The starting design is a 63-residue minibinder set against an antibiotic biosynthesis monooxygenase from Flavobacteriales, possibly one domain of that protein.

Target sequence: MIVRIVKLMISKEKTNDFCLFFNTKKKQIEEFKGCVKVELLQDTKEPNLYFTYSHWEDEESLDNYRNSVFFKNVWNNTKLYFCGKPEAWSLNKTTSE

Starting design: GIEFTDEEFDAIYDGYLIDVSLSDEAVRRKFAKMARKLTPESARRLARLQAELLRERERRRNQ

The predicted pose of the binder on its target:
């Protein structure tokens, strides 16, 4: 299980449009082979700080998505909303309880 | 072979630049896998993109 987290800094005047845009893509992302779940999260205090939080069965599944024409198109559109540099992590899920 | 658009190259650059959990070796392996499917022109452009990407990743680590 791979957990992918992407930190996104979204222009305050564009946050509503960004959320609508993400909602149009969420189901399509979840339809990729090996995608388990995708969520958009907002910081409780900083209104322009967002995270995408997704679960992938394995690294190959995430790579197939990340290299896809669909991801490339999503990212090019997502960049239009940025007010700061994004960062991403591809993480192993631990088995702790 | 596959030919990437400018927008696709930009997305690839940003996607691998922002992922702070990937090693440079992992990036090289993933780029090699992509290059095998590309036209010669796109593969050469991907190789240049990789060199630029790895230099920028190194600069960010040293800041």
């Amino acid at each position: 299980m791979i957990v992918r987290i992407v930190k996104l800094m979204i222009s305050k005047e564009k946050t509503n449009d960004f959320c609508l845009f993400f909602n149009t893509k969420k189901k399509q992302i979840e339809e990729f082979k090996g995608c388990v779940k995708v969520e958009l999260l907002q910081d409780t205090k900083e209104p322009n700080l967002y995270f995408t939080y997704s679960h992938w069965e394995d690294e190959e599944s995430l790579d197939n998505y990340r290299n896809s024409v669909f991801f490339k198109n999503v990212w090019n559109n997502t960049k239009l909303y940025f007010c700061g540099k994004p960062e991403a992590w591809s993480l192993n899920k631990t088995t702790s309880e | 072979g596959i030919e990437f658009t400018d927008e696709e190259f930009d997305a690839i650059y940003d996607g691998y630049l922002i992922d702070v959990s990937l090693s440079d070796e992992a990036v090289r392996r993933k780029f090699a896998k992509m290059a095998r499917k590309l036209t010669p022109e796109s593969a050469r452009r991907l190789a240049r993109l990789q060199a630029e990407l790895l230099r920028e990743r190194e600069r960010r680590r040293n800041q």

All structures and binding outcomes here come from computer prediction, with no assay behind them.

The binder's first helix lies along target K72 and W75, with binder D14 forming a salt bridge to target K79. Binder I18 and V20 hydrogen-bond, backbone to backbone, with A88 in a target strand, and binder D19 pairs with target R4 and R66. From the second helix, binder K30 reaches target E59 and D63. Each variant makes replacements in the binder and is compared with the parent sequence, the best design so far.

What happens with F to W at position 4, D to E at position 6 and V to K at position 20?

Result: Predicted affinity rises. Binder W4 rests against target K72 as phenylalanine did, and position 6 still has no steady contact. Binder K20 keeps the contacts with target A88 and W89 and adds one with E87, while binder A11 loses target W75. No single replacement can be credited, but all three enter the parent sequence.

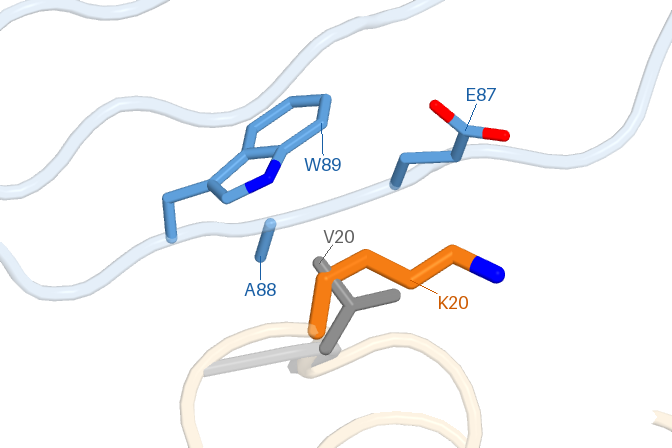
V to K at position 20 beside target E87, A88 and W89, with the old side chain gray, the new one orange and target residues blue. In every panel, a dashed line is a polar contact in that particular model; the text follows the consensus of the predictions, so the two can differ.

What about K to V at position 20 alone?

Result: The variant is more likely to bind, by the model. Valine gives up target E87 but keeps A88 and W89. Its branched shape may suit this strand-like backbone pairing better than lysine does. The earlier gain therefore probably came from binder W4, E6 or both, and V20 now joins them in the parent sequence.

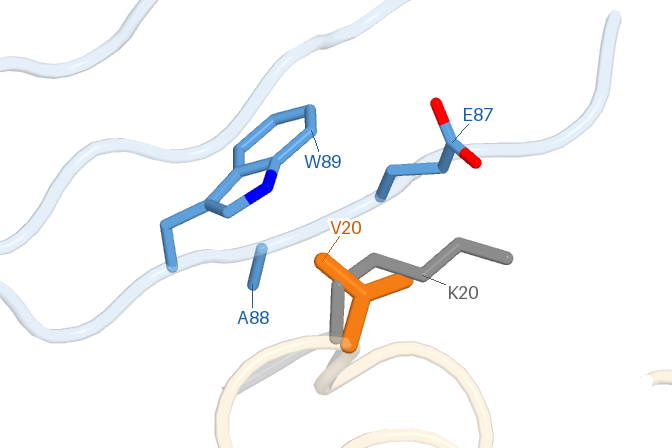
K to V at position 20, with target E87, A88 and W89.

How does the binder fare with E to R at position 7 and V to D at position 20?

Result: Predicted affinity falls sharply, and the binder cannot be placed reliably. In the parent sequence, binder E7 bonds to target N76 through its backbone, and V20 leans on target W89. Arginine may be unwelcome near the target's lysines, or aspartate near target E87.

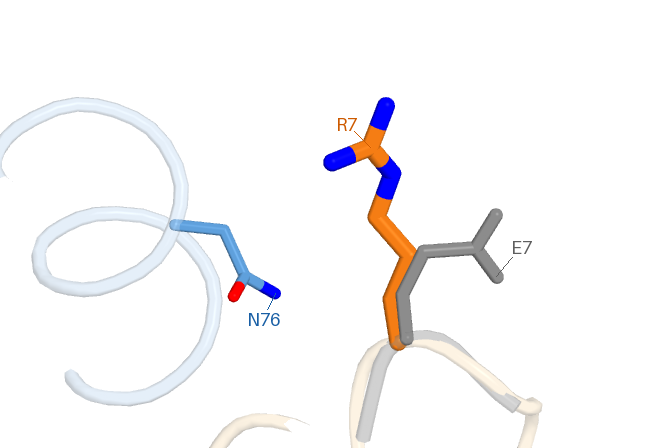
E to R at position 7, overlaid on the parent's pose near target N76.

What follows from I to H at position 12 and Y to E at position 16?

Result: The pair is expected to reduce affinity greatly, and no dependable binding arrangement emerges. Binder I12 normally sits against target N67 and K72, while Y16 covers target R66 and hydrogen-bonds to N67. Both replacements are more polar, so lost nonpolar packing is a plausible cause.

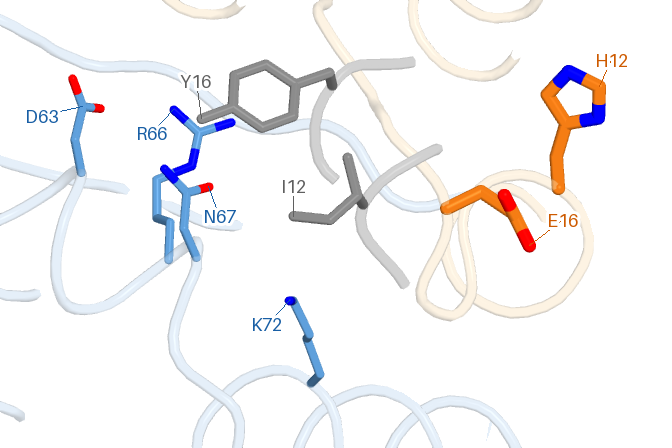
I to H at position 12 and Y to E at position 16, overlaid on the parent's pose near target R66, N67 and K72.

What is the effect of I to M at position 12, D to E at position 14 and L to M at position 22?

Result: By the model, binding is much less likely. Binder M12 keeps target N67 but loses K72, and E14 only grazes target W75 and K79, where aspartate made a hydrogen bond and a salt bridge. Binder E8 also loses its salt bridge to target K72. Position 22 remains marginal to target R66, so the trouble seems to lie along the first helix.

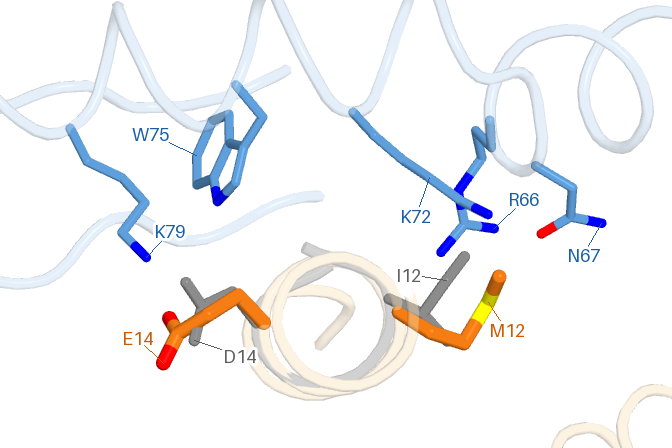
I to M at position 12 and D to E at position 14, with target N67, K72, W75 and K79.

What do W to G at position 4, E to D at position 7 and A to Q at position 11 do?

Result: Predicted affinity falls steeply, with no trustworthy placement of the binder. Glycine removes the ring that lay against target K72, and glutamine may crowd target K72 and W75, where alanine fitted. Aspartate could also weaken the helix whose backbone meets target N76.

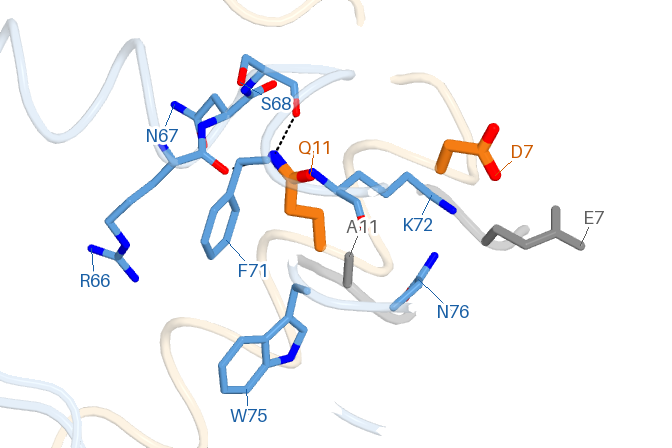
A to Q at position 11 and E to D at position 7, with target K72, W75 and N76.

How about D to E at position 14 with Y to F at position 16?

Result: This variant is expected to reduce affinity. Binder E14 keeps the bonds to target W75 and K79 this time, but F16 lacks the hydroxyl for target N67 and only brushes R66. Binder I12 loses target N67, and G15 loses its backbone bond to target R66. This points toward position 16, though neither replacement is isolated.

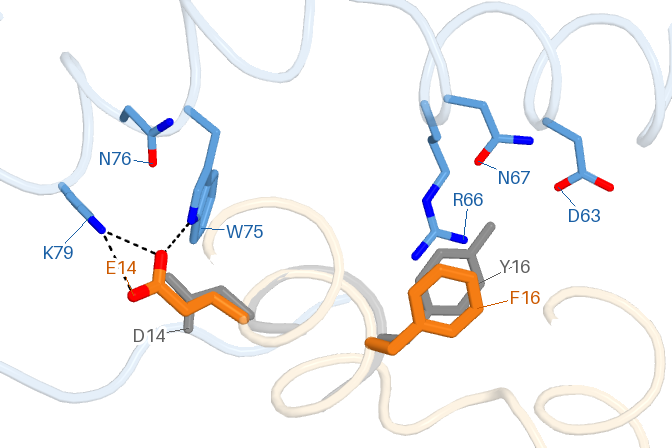
D to E at position 14 and Y to F at position 16, with target R66, N67, W75 and K79.

What happens with V to R at position 20 and L to Y at position 22?

Result: The pair is expected to enhance affinity. Binder R20 retains target A88 and W89 and forms a salt bridge with E87, which lysine did not. Where leucine only skimmed target R66, binder Y22 lies against target E59 and hydrogen-bonds to E59 and S90. These gains appear to outweigh the loss of binder Y16's bond to target N67. Both replacements join the parent sequence.

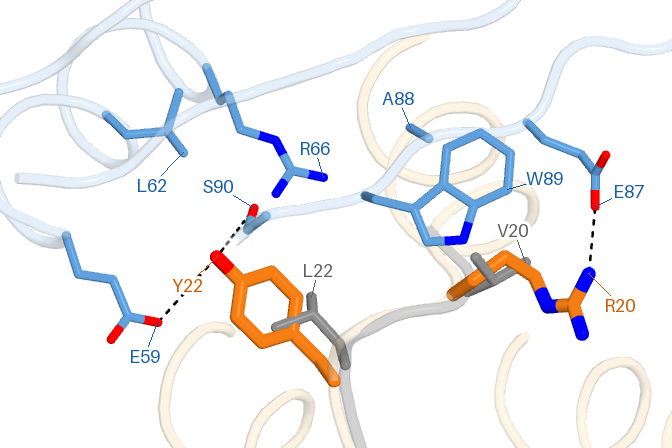
V to R at position 20 and L to Y at position 22, with target E59, E87, W89 and S90.

What comes of Y to W at position 22 and K to Q at position 33?

Result: The variant is far less likely to bind, by the model. Binder W22 lies against target R66 and S90 without tyrosine's hydrogen bonds, and binder K30 packs less closely with target D63. Position 33 loses only a faint contact with target E60, so the missing hydroxyl is the likelier cause.

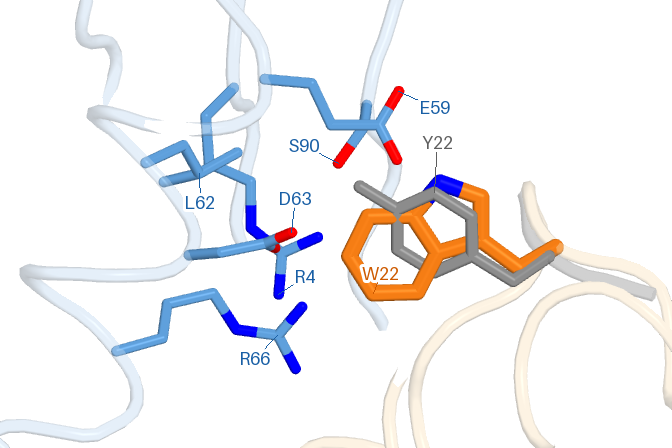
Y to W at position 22, with target E59, R66 and S90.

What about I to A at position 18 and R to V at position 20?

Result: A large fall in affinity is predicted. Both backbone bonds to target A88 survive, but of the packing isoleucine made with target W75, P86, E87 and A88, alanine keeps only P86. Valine forfeits the salt bridge to target E87. Binder D14 loses its hydrogen bond to target W75, and Y22 bonds to target R66 in place of E59. Since V20 served earlier, the smaller side chain at position 18 is the stronger suspect.

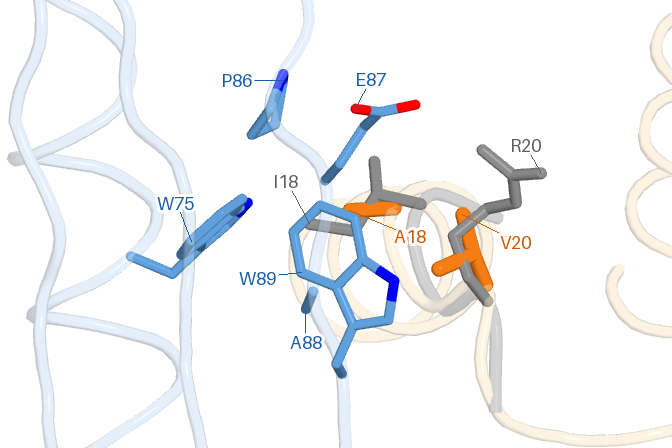
I to A at position 18 and R to V at position 20, with target W75, P86, E87 and W89.

How do I to F at position 18, K to H at position 33 and M to N at position 34 fare?

Result: They are expected to reduce affinity severely. Binder F18 keeps the backbone bond but lies against target K85 and P86, leaving W75, perhaps because the ring cannot fit where isoleucine did. Binder N34 trades packing for a hydrogen bond with target N67, H33 has no steady contact, and Y22 loses its bond to target S90.

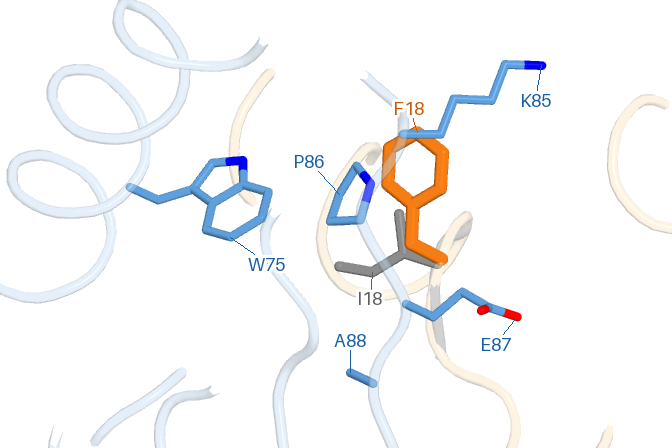
I to F at position 18, with target W75, K85, P86 and A88.

What follows from R to L at position 20 and M to L at position 34?

Result: Predicted affinity falls a long way. Binder L20 still touches target E87 and W89 but cannot form a salt bridge, while L34 meets target N67 as methionine did. Binder I18 loses its packing with target E87, and K30 with target D63. The lost charge may contribute, though these modest shifts do not fully explain so large a drop.

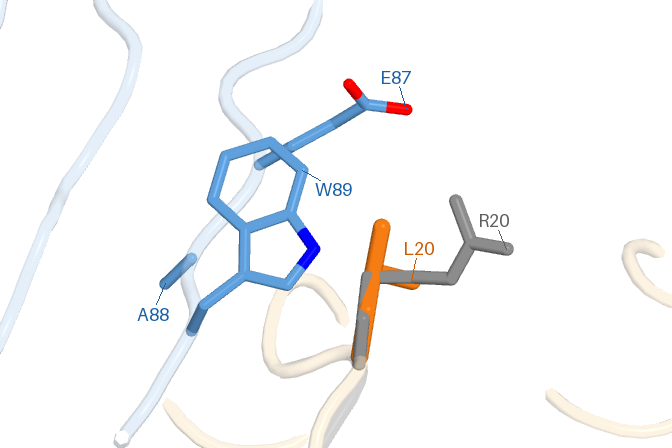
R to L at position 20, with target E87, A88 and W89.

What is the effect of I to W at position 12, R to L at position 20 and Y to D at position 22?

Result: Binding becomes much less likely, by the model, and the binder's position is uncertain. Tryptophan may be too bulky beside target N67 and K72, leucine cannot pair with target E87, and aspartate would bring negative charge toward target E59.

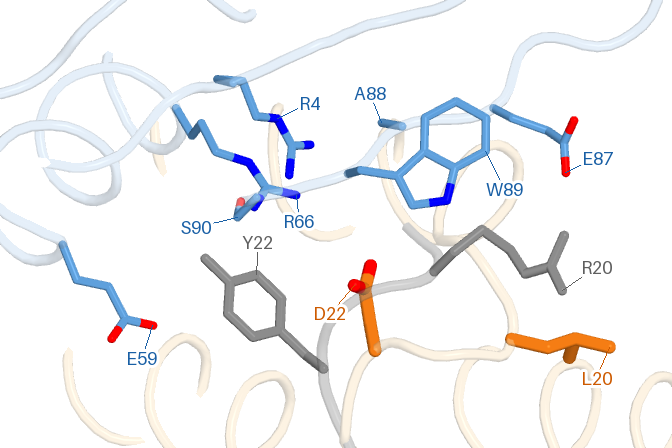
Y to D at position 22 and R to L at position 20, overlaid on the parent's pose near target E59, E87, W89 and S90.

What do R to T at position 20 and R to K at position 60 do?

Result: This pair is expected to reduce affinity substantially. Binder K60 no longer sits near the like-charged target K85, but T20 has no steady contact, losing even the backbone bond to target A88. Binder Y22 also loses its bond to target E59, suggesting that the loop has loosened.

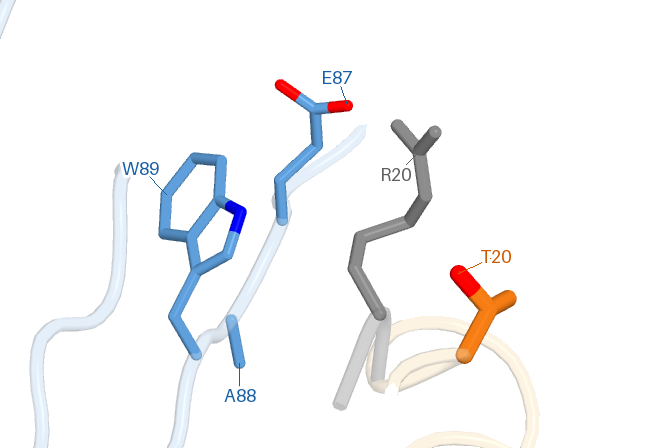
R to T at position 20, with target E87, A88 and W89.

How about D to N at position 14, Y to Q at position 16 and K to R at position 30?

Result: Predicted affinity falls heavily, leaving no credible bound arrangement. Asparagine lacks the charge that paired with target K79, and glutamine lacks the ring that covered target R66. Arginine keeps the charge facing target E59 and D63, though its shape differs. Any of them could contribute.

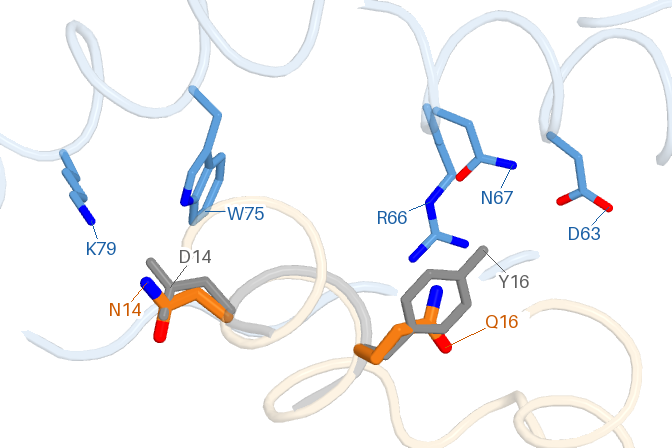
D to N at position 14 and Y to Q at position 16, overlaid on the parent's pose near target R66, W75 and K79.

What happens with D to L at position 19 and S to I at position 21?

Result: The model makes binding far less likely and cannot settle on a placement. Leucine cannot reproduce the salt bridges to target R4 and R66. Isoleucine has no hydroxyl to offer the backbone of target S90 and may crowd W89.

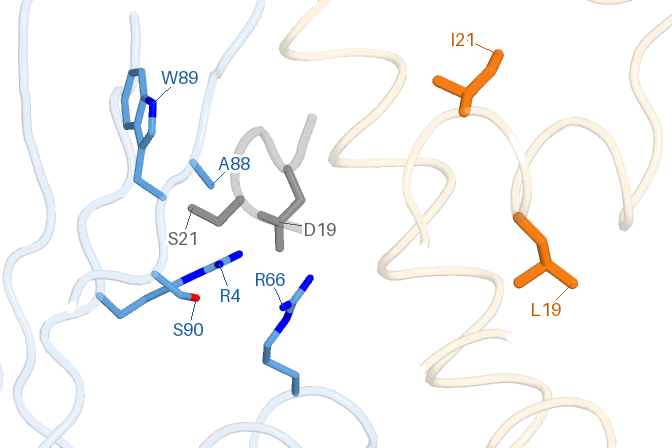
S to I at position 21 and D to L at position 19, overlaid on the parent's pose near target R4, R66, W89 and S90.

The best design overall carries W4, E6, R20 and Y22. It is far more likely to bind than the starting design, by the model, and its interface is predicted with confidence.

Final design: GIEWTEEEFDAIYDGYLIDRSYSDEAVRRKFAKMARKLTPESARRLARLQAELLRERERRRNQ

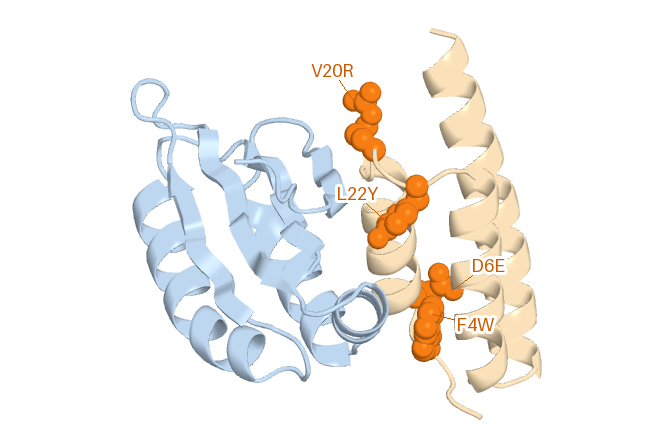
The final complex, with the target pale blue, the binder pale orange and side chains that differ from the start as orange spheres.

For this target, the predictions favor binder positions 18 and 20 pairing through their backbones with target A88. Position 18 suits isoleucine, fitted between target W75 and P86, and position 19 an aspartate facing target R4 and R66. Next come a small serine beside target S90 and W89 at position 21 and, on either side of it, R20 for target E87 and Y22 for target E59 and S90, which are favored as a pair. Along the first helix and the loop before it, the predictions favor keeping W4, A11 and I12 against target K72, D14 at target W75 and K79, and Y16 over target R66. Binder K30 complements the target's acidic E59 and D63.

Most replacements come in groups, so individual cautions are inferences. The predictions argue against resizing position 18, removing the acids at 14 and 19, adding acids at 20 or 22, or exchanging either interface tyrosine, even for another aromatic residue.